The target was an AlpA family phage regulatory protein from Alcaligenaceae.

Target sequence: MDTPPHIPANTRPLFASNTLVRVPDICRNPKTGQPGILPISRSTWYEWVKQGIAPPGMRIGGRTVVWRLSDIQAMTKAQSGR

Starting antibody Fv, with its heavy chain (HC) and light chain (LC) each numbered sequentially: VH: QVQLQESGPGLVKPSETLSLTCTVSGFSISRSAWHWVRQAPGKGLEWLGVIFPNGSTSYNTPFTSRLTISVDTSKNQFSLKLSSVTAADTAVYYCARIYLGAFQHWGQGTLVTVSS VL: EIVLTQSPDFQSVTPKEKVTITCRASQSVNKYLHWYQQKPDQSPKLLIKHADELESGIPSRFSGSGSGTDFTLTINSLEAEDAATYYCQQYVWLPITFGQGTKLEIK

A model of the two together, with the target as the first chain:
């Protein structure tokens, strides 16, 4: 008879298991014009954070700020006509 | 100055739909996201959901099947509908807006009582 | 979902005393922890944003501290008008959550 599985704390991420993205992944590249997840500038993204449209971003180290992809998708999904 | 004001019926019968409107003044509704928060008598604050400028929504888990938030850009208003209400839905309902990460702006709140 | 737990639930305090209210988050919220004051029959009022930034127009006897999971609201020399319920709130991820509240009364 097997005992219930034990999951060591070290095998779980400290944050949600969703994809994390950074500003270069979200926004248009300012040098090449290549769009990110959204076809917007970095200044527009930070304005959206200020205005409460976009979430504030989680700092996970020195200068690295990340957003949860699912939260970005939540704020944009109705554009598909839903 | 951004101002928010809730309006709607103060009394709703059980099993019916609670319907409220928030009128936004002094700011374009298309330039922010808009929230509903409620507070049952004697209880704490409970976040219900948000509507984004493009009409997309995110609802708190207990409400996903009963809550609809919508926006009317032409009237600068957003609305809440909560279906199949019970006495547990009796609360003061607030509309609110986040600015610089926090709820900077709140409506005055409107009490909705669910009673026969 | 990030759960915020405040302590104490209720406190009866004497004017001029220092009051400390704590808020503990179930996971890190960085400094995205905000404090609100609510008086009877009124809307909540923002006191402190980002853990320690005093909102314009709020008396300097209010202060906040903390980062990550442990946060404190302090009232240095309580005044009668400070009798109210105090809430912490986070927004780093949806859903947005509030603490259960701390009610302060004047002796």
């Amino acid at each position: 008879m097997d005992t219930p599985p034990h999951i060591p704390a070290n095998t779980r991420p400290l944050f949600a298991s969703n994809t994390l993205v950074r500003v270069p992944d979200i926004c248009r590249n300012p040098k090449t014009g290549q769009p990110g997840i959204l076809p917007i500038s970095r200044s527009t993204w930070y304005e959206w954070v200020k205005q409460g449209i976009a979430p504030p971003g989680m700092r996970i180290g020195g200068r690295t700020v990340v957003w949860r992809l699912s939260d970005i998708q939540a704020m944009t999904k109705a554009q598909s006509g839903r | 100055q951004v101002q928010l004001q809730e309006s709607g019926p103060g009394l709703v019968k059980p099993s019916e739909t609670l319907s409220l409107t928030c009128t936004v003044s002094g700011f374009s509704i298309s330039r922010s996201a808009w929230h509903w928060v409620r507070q049952a008598p004697g209880k704490g604050l409970e976040w219900l959901g948000v509507i984004f400028p493009n009409g997309s929504t995110s609802y708190n888990t207990p409400f996903t099947s009963r809550l609809t938030i919508s926006v009317d850009t032409s009237k600068n208003q957003f609305s809440l509908k909560l279906s199949s209400v019970t006495a547990a839905d009796t609360a003061v309902y607030y509309c609110a807006r986040i600015y610089l990460g926090a709820f900077q702006h709140w409506g005055q709140g409107t009490l909705v009582t669910v009673s026969s | 979902e990030i759960v915020l737990t405040q302590s104490p639930d209720f406190q009866s305090v004497t004017p001029k005393e220092k009051v400390t209210i704590t808020c503990r988050a179930s996971q890190s919220v960085n400094k995205y922890l905000h404090w609100y004051q609510q008086k009877p029959d009124q809307s909540p009022k923002l006191l402190i944003k980002h853990a320690d930034e005093l909102e314009s127009g709020i008396p300097s006897r209010f202060s906040g501290s903390g980062s990550g999971t442990d946060f404190t609201l302090t009232i240095n020399s309580l005044e009668a008008e400070d009798a109210a319920t105090y809430y912490c709130q986070q927004y780093v991820w949806l859903p947005i959550t509030f603490g259960q509240g701390t009610k302060l009364e004047i002796k």

All structures and binding outcomes here are predictions, with no experimental measurements behind them.

In round 1, the substitutions HC N54G and HC Q104E were predicted to leave affinity about unchanged. In CDR-H2, HC N54 had hydrogen-bonded to the backbone of target M75 and T76 and rested against Q79, whereas glycine only grazed target K77. HC position 104 made no lasting contact in either form. The asparagine's bonds therefore seemed dispensable. The parent sequence, meaning the best design so far, remained the starting one.

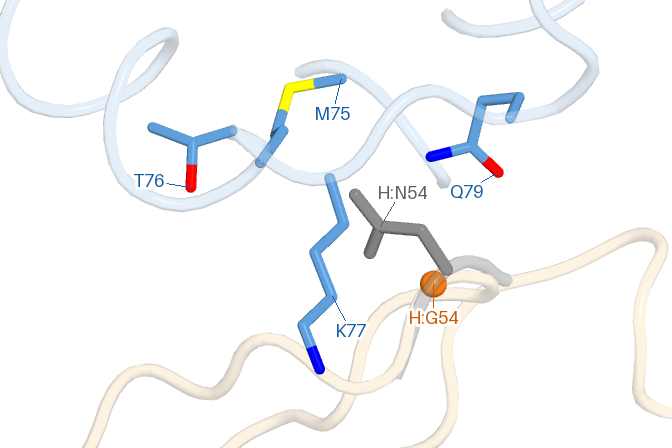
HC N54G near target M75, T76, K77 and Q79, with the old side chain in gray, the new in orange and target residues in blue. These views use one predicted model apiece and draw its polar contacts as dashes; the text goes by what most predictions agree on, which may be fewer bonds.

Once LC N30F and LC Y32F were introduced in round 2, the antibody became a far weaker predicted binder. These CDR-L1 residues had lain along target P56 to R59, with LC N30 hydrogen-bonding to the backbone of R59 and LC Y32 to that of P56 and G57. Phenylalanine side chains cannot make such bonds, a plausible cause, but the variant could not be placed reliably on the target. It was discarded.

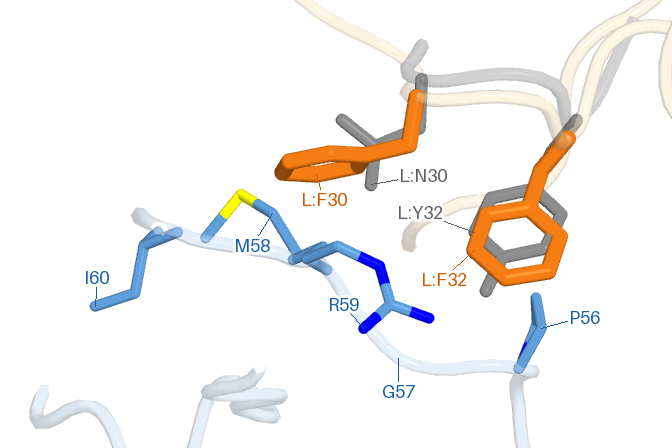
LC N30F and LC Y32F beside target P56 to I60.

Round 3 tested LC Y91Q, and predicted affinity was compromised. The CDR-L3 tyrosine had covered target P55 and P56, while glutamine reached only P56, and LC Y32 lost its hydrogen bond to target G57. Aromatic rings stack well against prolines, so the narrower amide was probably a poorer match. Tyrosine stayed.

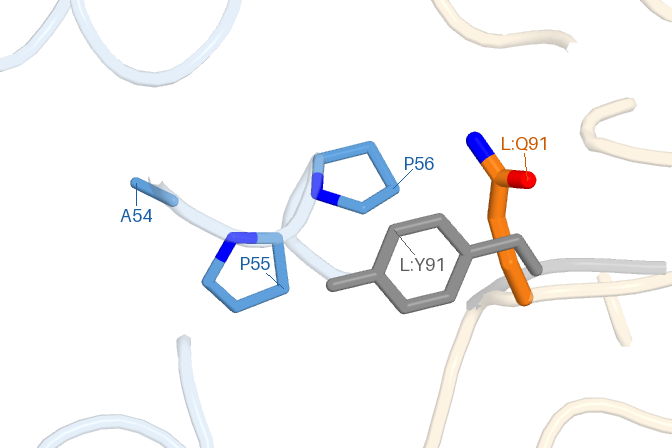
LC Y91Q with target A54, P55 and P56.

In round 4, a variant with LC N30F and LC Y91W was set against the parent sequence, and its modelled binding was inferior. Tryptophan spread over target G52, A54, P55 and P56, and HC T68 gained a hydrogen bond to target R82. However, LC F30 lay against target M58 and R59 without the former backbone hydrogen bond, and LC W93 came away from target W67. The new contacts apparently did not repay the losses, and neither substitution was kept.

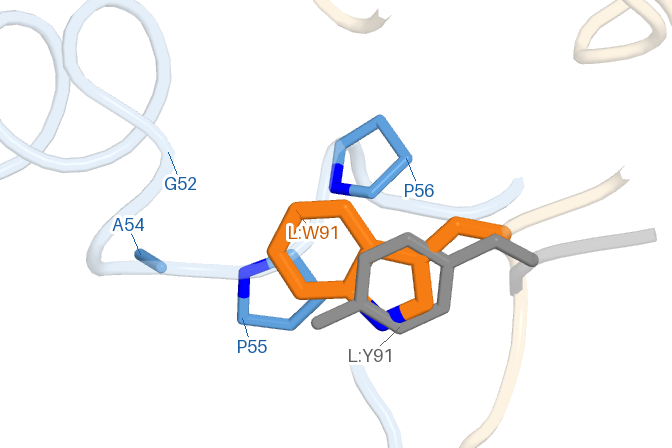
LC Y91W with target G52, A54, P55 and P56.

Round 5 paired HC Y99L with LC N30T, giving a binder expected to be poorer than the parent sequence. In CDR-H3, leucine kept the tyrosine's contact with target Q51 but not K50. HC L100 gained contact with target V49 yet lost its backbone hydrogen bond to K50, while HC I98 and HC F52 left target G52 and I53, respectively. LC T30 held target M58 but released R59. Either substitution could have been responsible, and both were dropped.

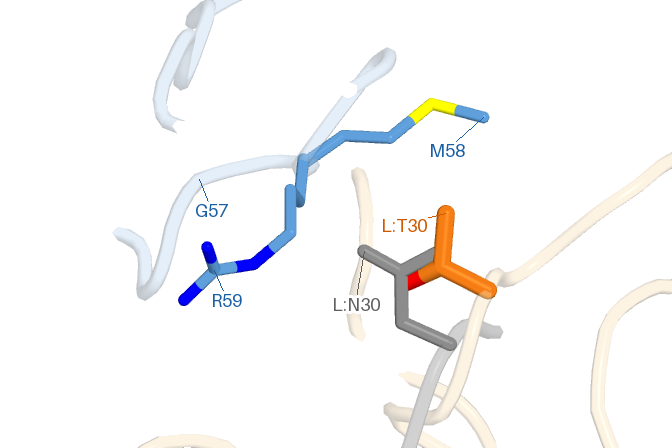
LC N30T with target G57, M58 and R59.

In round 6, HC S56D and HC Y99L severely compromised predicted affinity. HC S56 had rested against target K77, so aspartate might have looked like a natural charge partner. Yet no dependable bound structure emerged, leaving no contacts to explain the loss. The parent sequence stood.

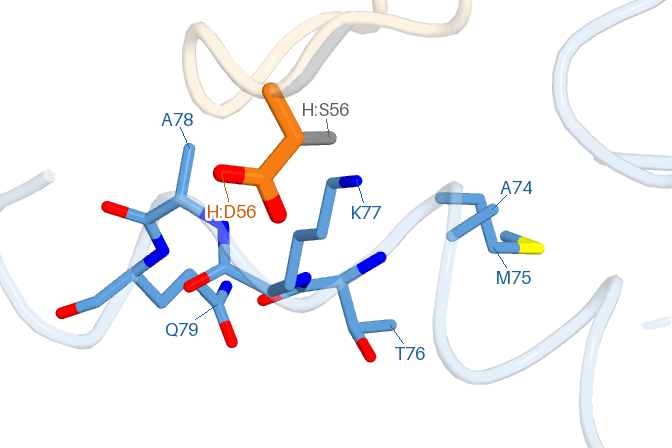
HC S56D, with the variant laid onto the earlier design's pose, near target A74 to Q79.

With HC A33Y and HC F52S introduced in round 7, the antibody was modelled as a much weaker binder. HC F52 had nestled against target I53, A74 and M75, and HC A33 had sat just at the edge of target Q51 to I53. The variant's placement was uncertain, but it may have lost hydrophobic contact at one position, become crowded at the other, or both. It was set aside.

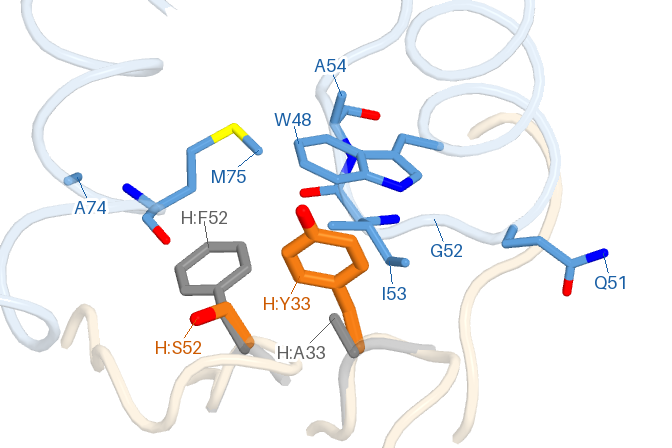
HC A33Y and HC F52S, overlaid on the earlier design's pose, with target W48, Q51 to A54, A74 and M75.

For LC V29I with LC Y91L in round 8, computed affinity was reduced. LC position 29 only brushed target M58 before and after. Leucine, like glutamine earlier, kept target P56 but lost P55, again suggesting that the tyrosine ring fitted this surface better. Hydrogen bonds from LC Y32 to target G57 and from HC N54 to target M75 also disappeared. The pair was not retained.

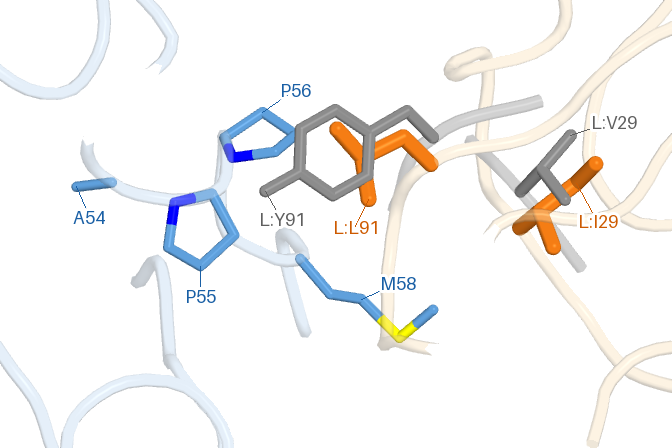
LC Y91L and LC V29I with target A54, P55, P56 and M58.

Round 9 compared a variant carrying HC F27T and HC Y99T with the parent sequence and found its predicted binding inferior. HC position 27 lost a marginal contact with target Q51, and HC T99 merely skimmed Q51 where tyrosine had leaned on both K50 and Q51. As in round 5, HC I98 left target G52 and HC L100 lost its backbone bond to target K50, hinting that the tyrosine helped position CDR-H3. The LC Y32 bond to target G57 went too, and the variant was dropped.

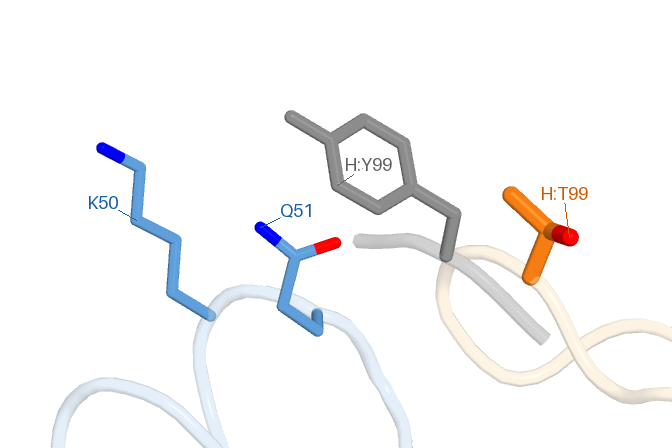
HC Y99T with target K50 and Q51.

HC F27N and HC S32T, in round 10, were predicted to make a poorer binder than the parent sequence. Threonine preserved the serine's hydrogen bond to the backbone of target Q51, but HC N27 had no stable contact and HC F52 slipped off target I53. These small changes did not clearly explain the result, although the phenylalanine at HC 27 may have supported the shape of CDR-H1. Neither substitution went forward.

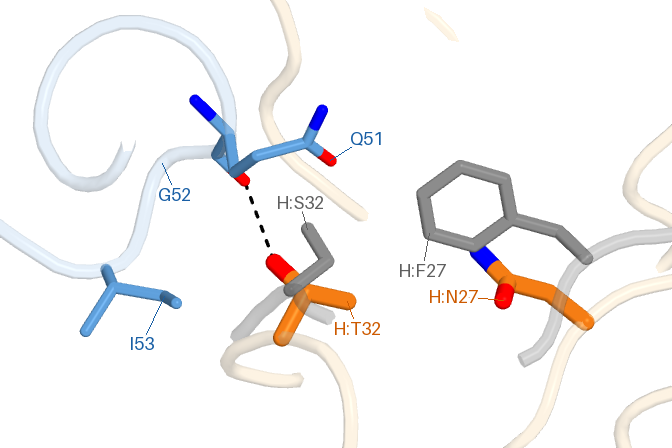
HC S32T and HC F27N with target Q51, G52 and I53.

In round 11, HC G55I and HC I98Y lowered computed affinity. HC I98 had fitted against target G52, whereas the larger tyrosine made only glancing contact with Q51 and G52. HC I55 lost the glycine's faint contact with target A78 and might also have strained the CDR-H2 turn. The added bulk brought no closer packing, and the parent sequence was unchanged.

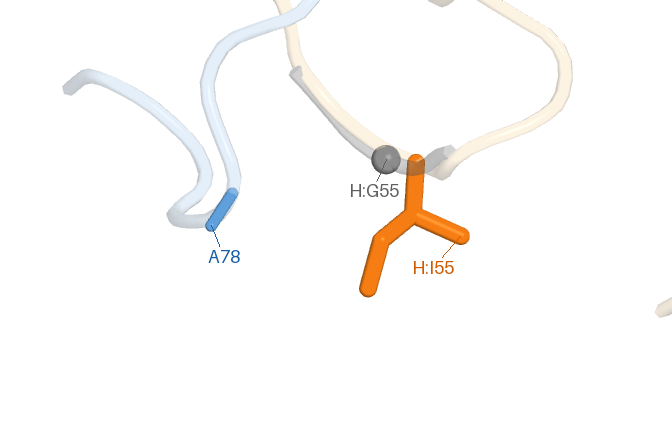
HC G55I with target A78.

Once HC S56G was introduced in round 12, the antibody became a tighter predicted binder. Serine had pressed against target K77, while glycine lay lightly alongside A74 to K77, and HC N54 lost its hydrogen bond to target M75. The contacts alone did not explain the gain. Glycine may have let the loop adopt a more comfortable backbone shape. This variant became the parent sequence.

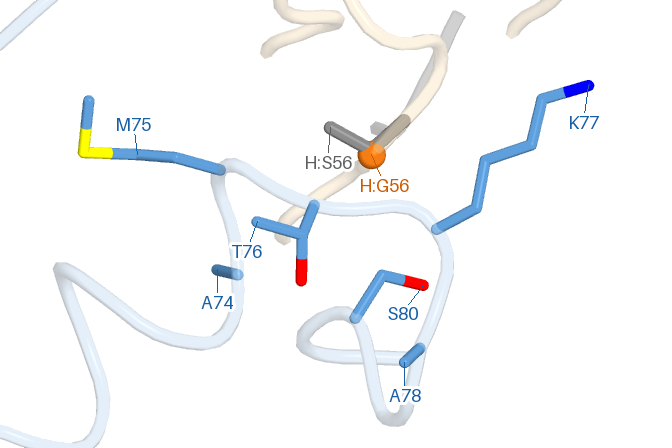
HC S56G with target A74 to A78 and S80.

Round 13 tested HC Y59V, and predicted affinity was essentially unaltered. Tyrosine had scarcely reached target R82, and valine made no persistent contact, as might be expected of a peripheral position. The parent sequence kept its tyrosine.

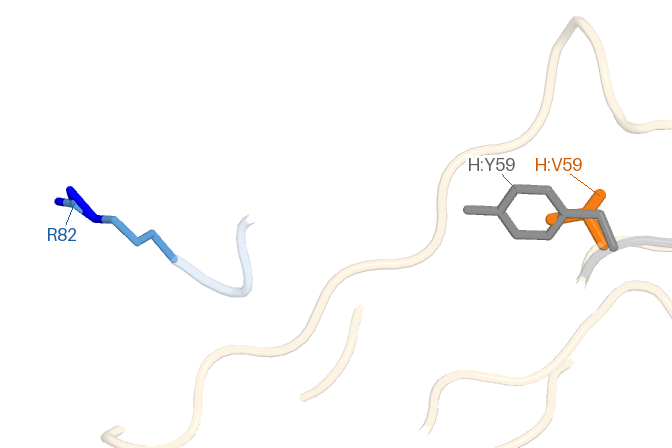
HC Y59V with target R82.

In round 14, HC G56P was set against the parent sequence, and its modelled binding was inferior. Proline actually made fuller contact with target M75, T76 and K77 than glycine had. However, it restricts the backbone and lacks an amide hydrogen, so the result suggested that backbone properties mattered more here than side-chain packing. Glycine stayed.

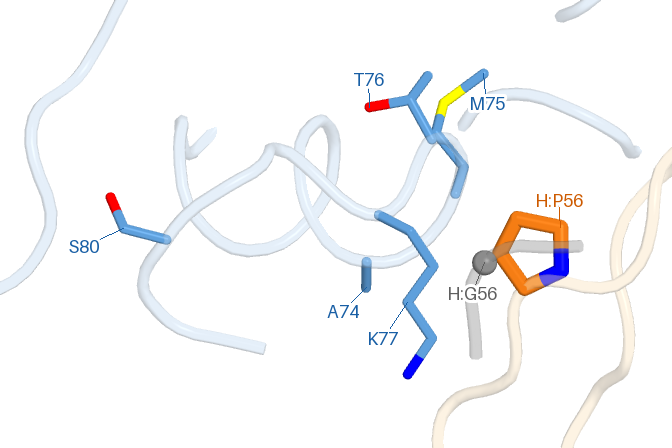
HC G56P with target A74 to K77 and S80.

HC F52D, in round 15, gave a binder expected to be far poorer than the parent sequence. The phenylalanine had covered target I53, A74 and M75, and with aspartate no convincing complex was obtained. Putting a charge against this nonpolar patch in place of a ring was probably costly. Unlike round 7, this round isolated the position's importance, and HC F52 was retained.

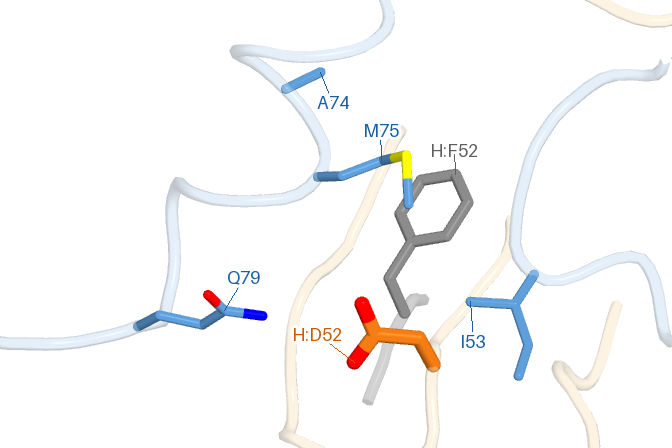
HC F52D with target I53, A74, M75 and Q79.

In round 16, HC N54L and LC K31E boosted predicted affinity. HC N54 by then only grazed target M75 and K77, whereas leucine settled against P39, W48 and T76, a largely nonpolar surface. LC K31 had lacked a stable partner, but glutamate formed a salt bridge with target R59. HC P53 also gained contact with target W48, and HC G56 made a backbone hydrogen bond with target M75. In exchange, HC S32 and LC Y32 lost their bonds to target Q51 and G57, respectively, and HC Y99 left target K50. Hydrophobic burial and charge pairing may both have helped, and the two substitutions entered the parent sequence together.

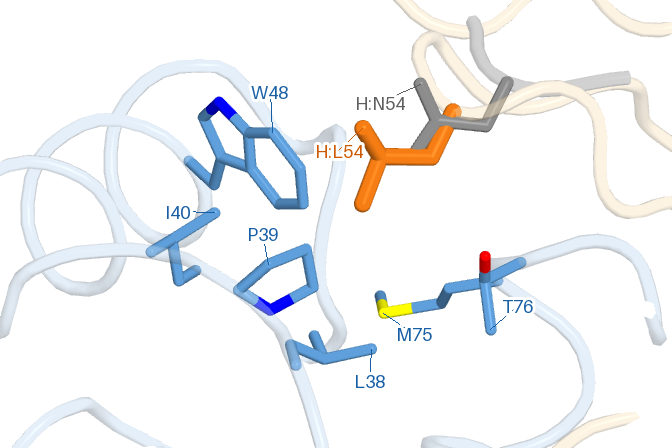
HC N54L with target L38, P39, I40, W48, M75 and T76.

With LC N30E and LC Y91R added in round 17, the antibody was computed to bind more tightly. Unlike phenylalanine or threonine, LC E30 preserved both the packing against target M58 and R59 and the hydrogen bond to the R59 backbone, and it added a salt bridge to R59. LC R91 traded the tyrosine's packing, by then against target A54 and P55, for hydrogen bonds to the backbone of G52 and I53. Arginine's length and hydrogen-bond donors probably let it reach carbonyls that glutamine had not engaged in the starting design. HC Y99 lost its contact with target Q51. Both substitutions were carried forward, their separate contributions unknown.

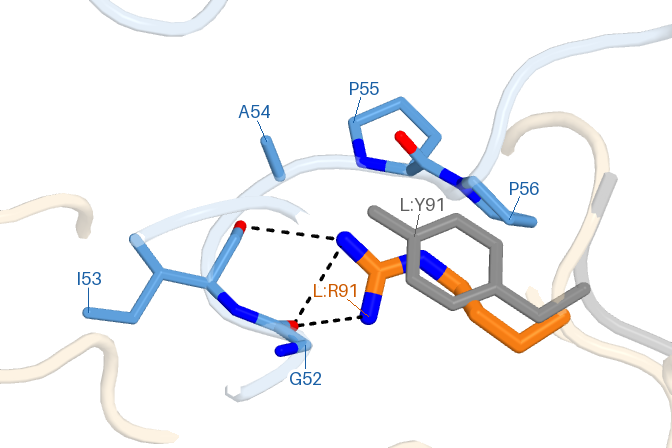
LC Y91R with target G52 to P56.

For HC S32I with LC R91G in round 18, predicted affinity was severely compromised. Isoleucine made closer contact with target I53 than serine had, and LC Y32 gained a hydrogen bond to target R59. Glycine, however, gave up the arginine's bonds to target G52 and I53 and hardly reached P55 and P56. That loss seemed the likelier cause, though it was not tested alone, and the variant was discarded.

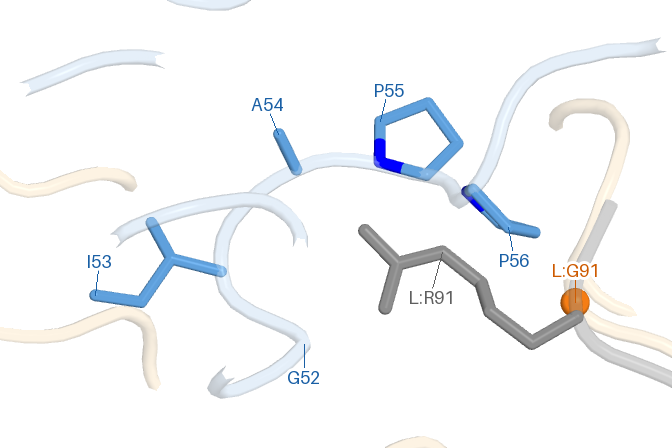
LC R91G with target G52 to P56.

The best design overall came from round 17. It carried HC N54L, HC S56G, LC N30E, LC K31E and LC Y91R, and it was predicted to bind far better than the starting antibody, through a confidently modelled interface.

Final sequence: VH: QVQLQESGPGLVKPSETLSLTCTVSGFSISRSAWHWVRQAPGKGLEWLGVIFPLGGTSYNTPFTSRLTISVDTSKNQFSLKLSSVTAADTAVYYCARIYLGAFQHWGQGTLVTVSS VL: EIVLTQSPDFQSVTPKEKVTITCRASQSVEEYLHWYQQKPDQSPKLLIKHADELESGIPSRFSGSGSGTDFTLTINSLEAEDAATYYCQQRVWLPITFGQGTKLEIK

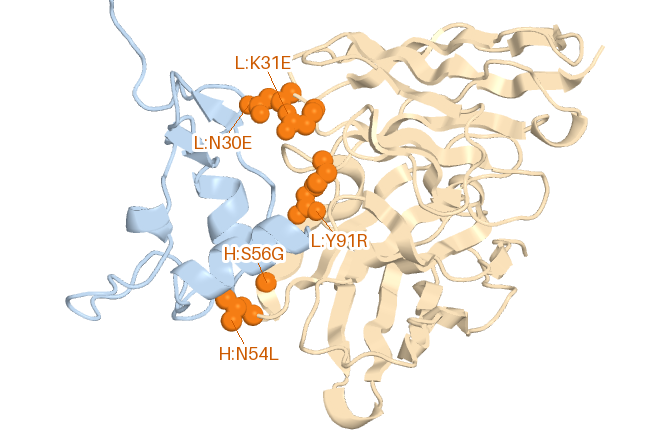
The final complex, with the target in pale blue, the binder in pale orange and side chains that differ from the start as orange spheres.

On the heavy chain, the predictions favored a hydrophobic CDR-H2, with HC F52 against target A74 and M75, HC P53 against target W48 and I53, and HC L54 against target L38, P39, W48 and T76. Glycine was preferred at HC 56, where it and HC T57 paired backbone to backbone with target M75 and A74. In CDR-H3, HC I98 met target G52, while HC L100 and G101 bonded to the backbone of target Q51.

On the light chain, they favored acidic side chains at LC 30 and 31 around target R59 and a long hydrogen-bond donor at LC 91 for the backbone of target G52 and I53, although these, like HC L54, were tested only in pairs. LC Y32, V92, W93 and L94 supplied aromatic and aliphatic packing across target P56, M58, W67, R68 and D71.

The predictions disfavored aspartate at HC 52, proline at HC 56 and glutamine at LC 91. Less directly, the paired substitutions argued against smaller side chains at HC 52, HC 99 or LC 91, extra bulk at HC 33, 55 or 98, and residues at LC 30 that gave up the hydrogen bond to the target's R59 backbone.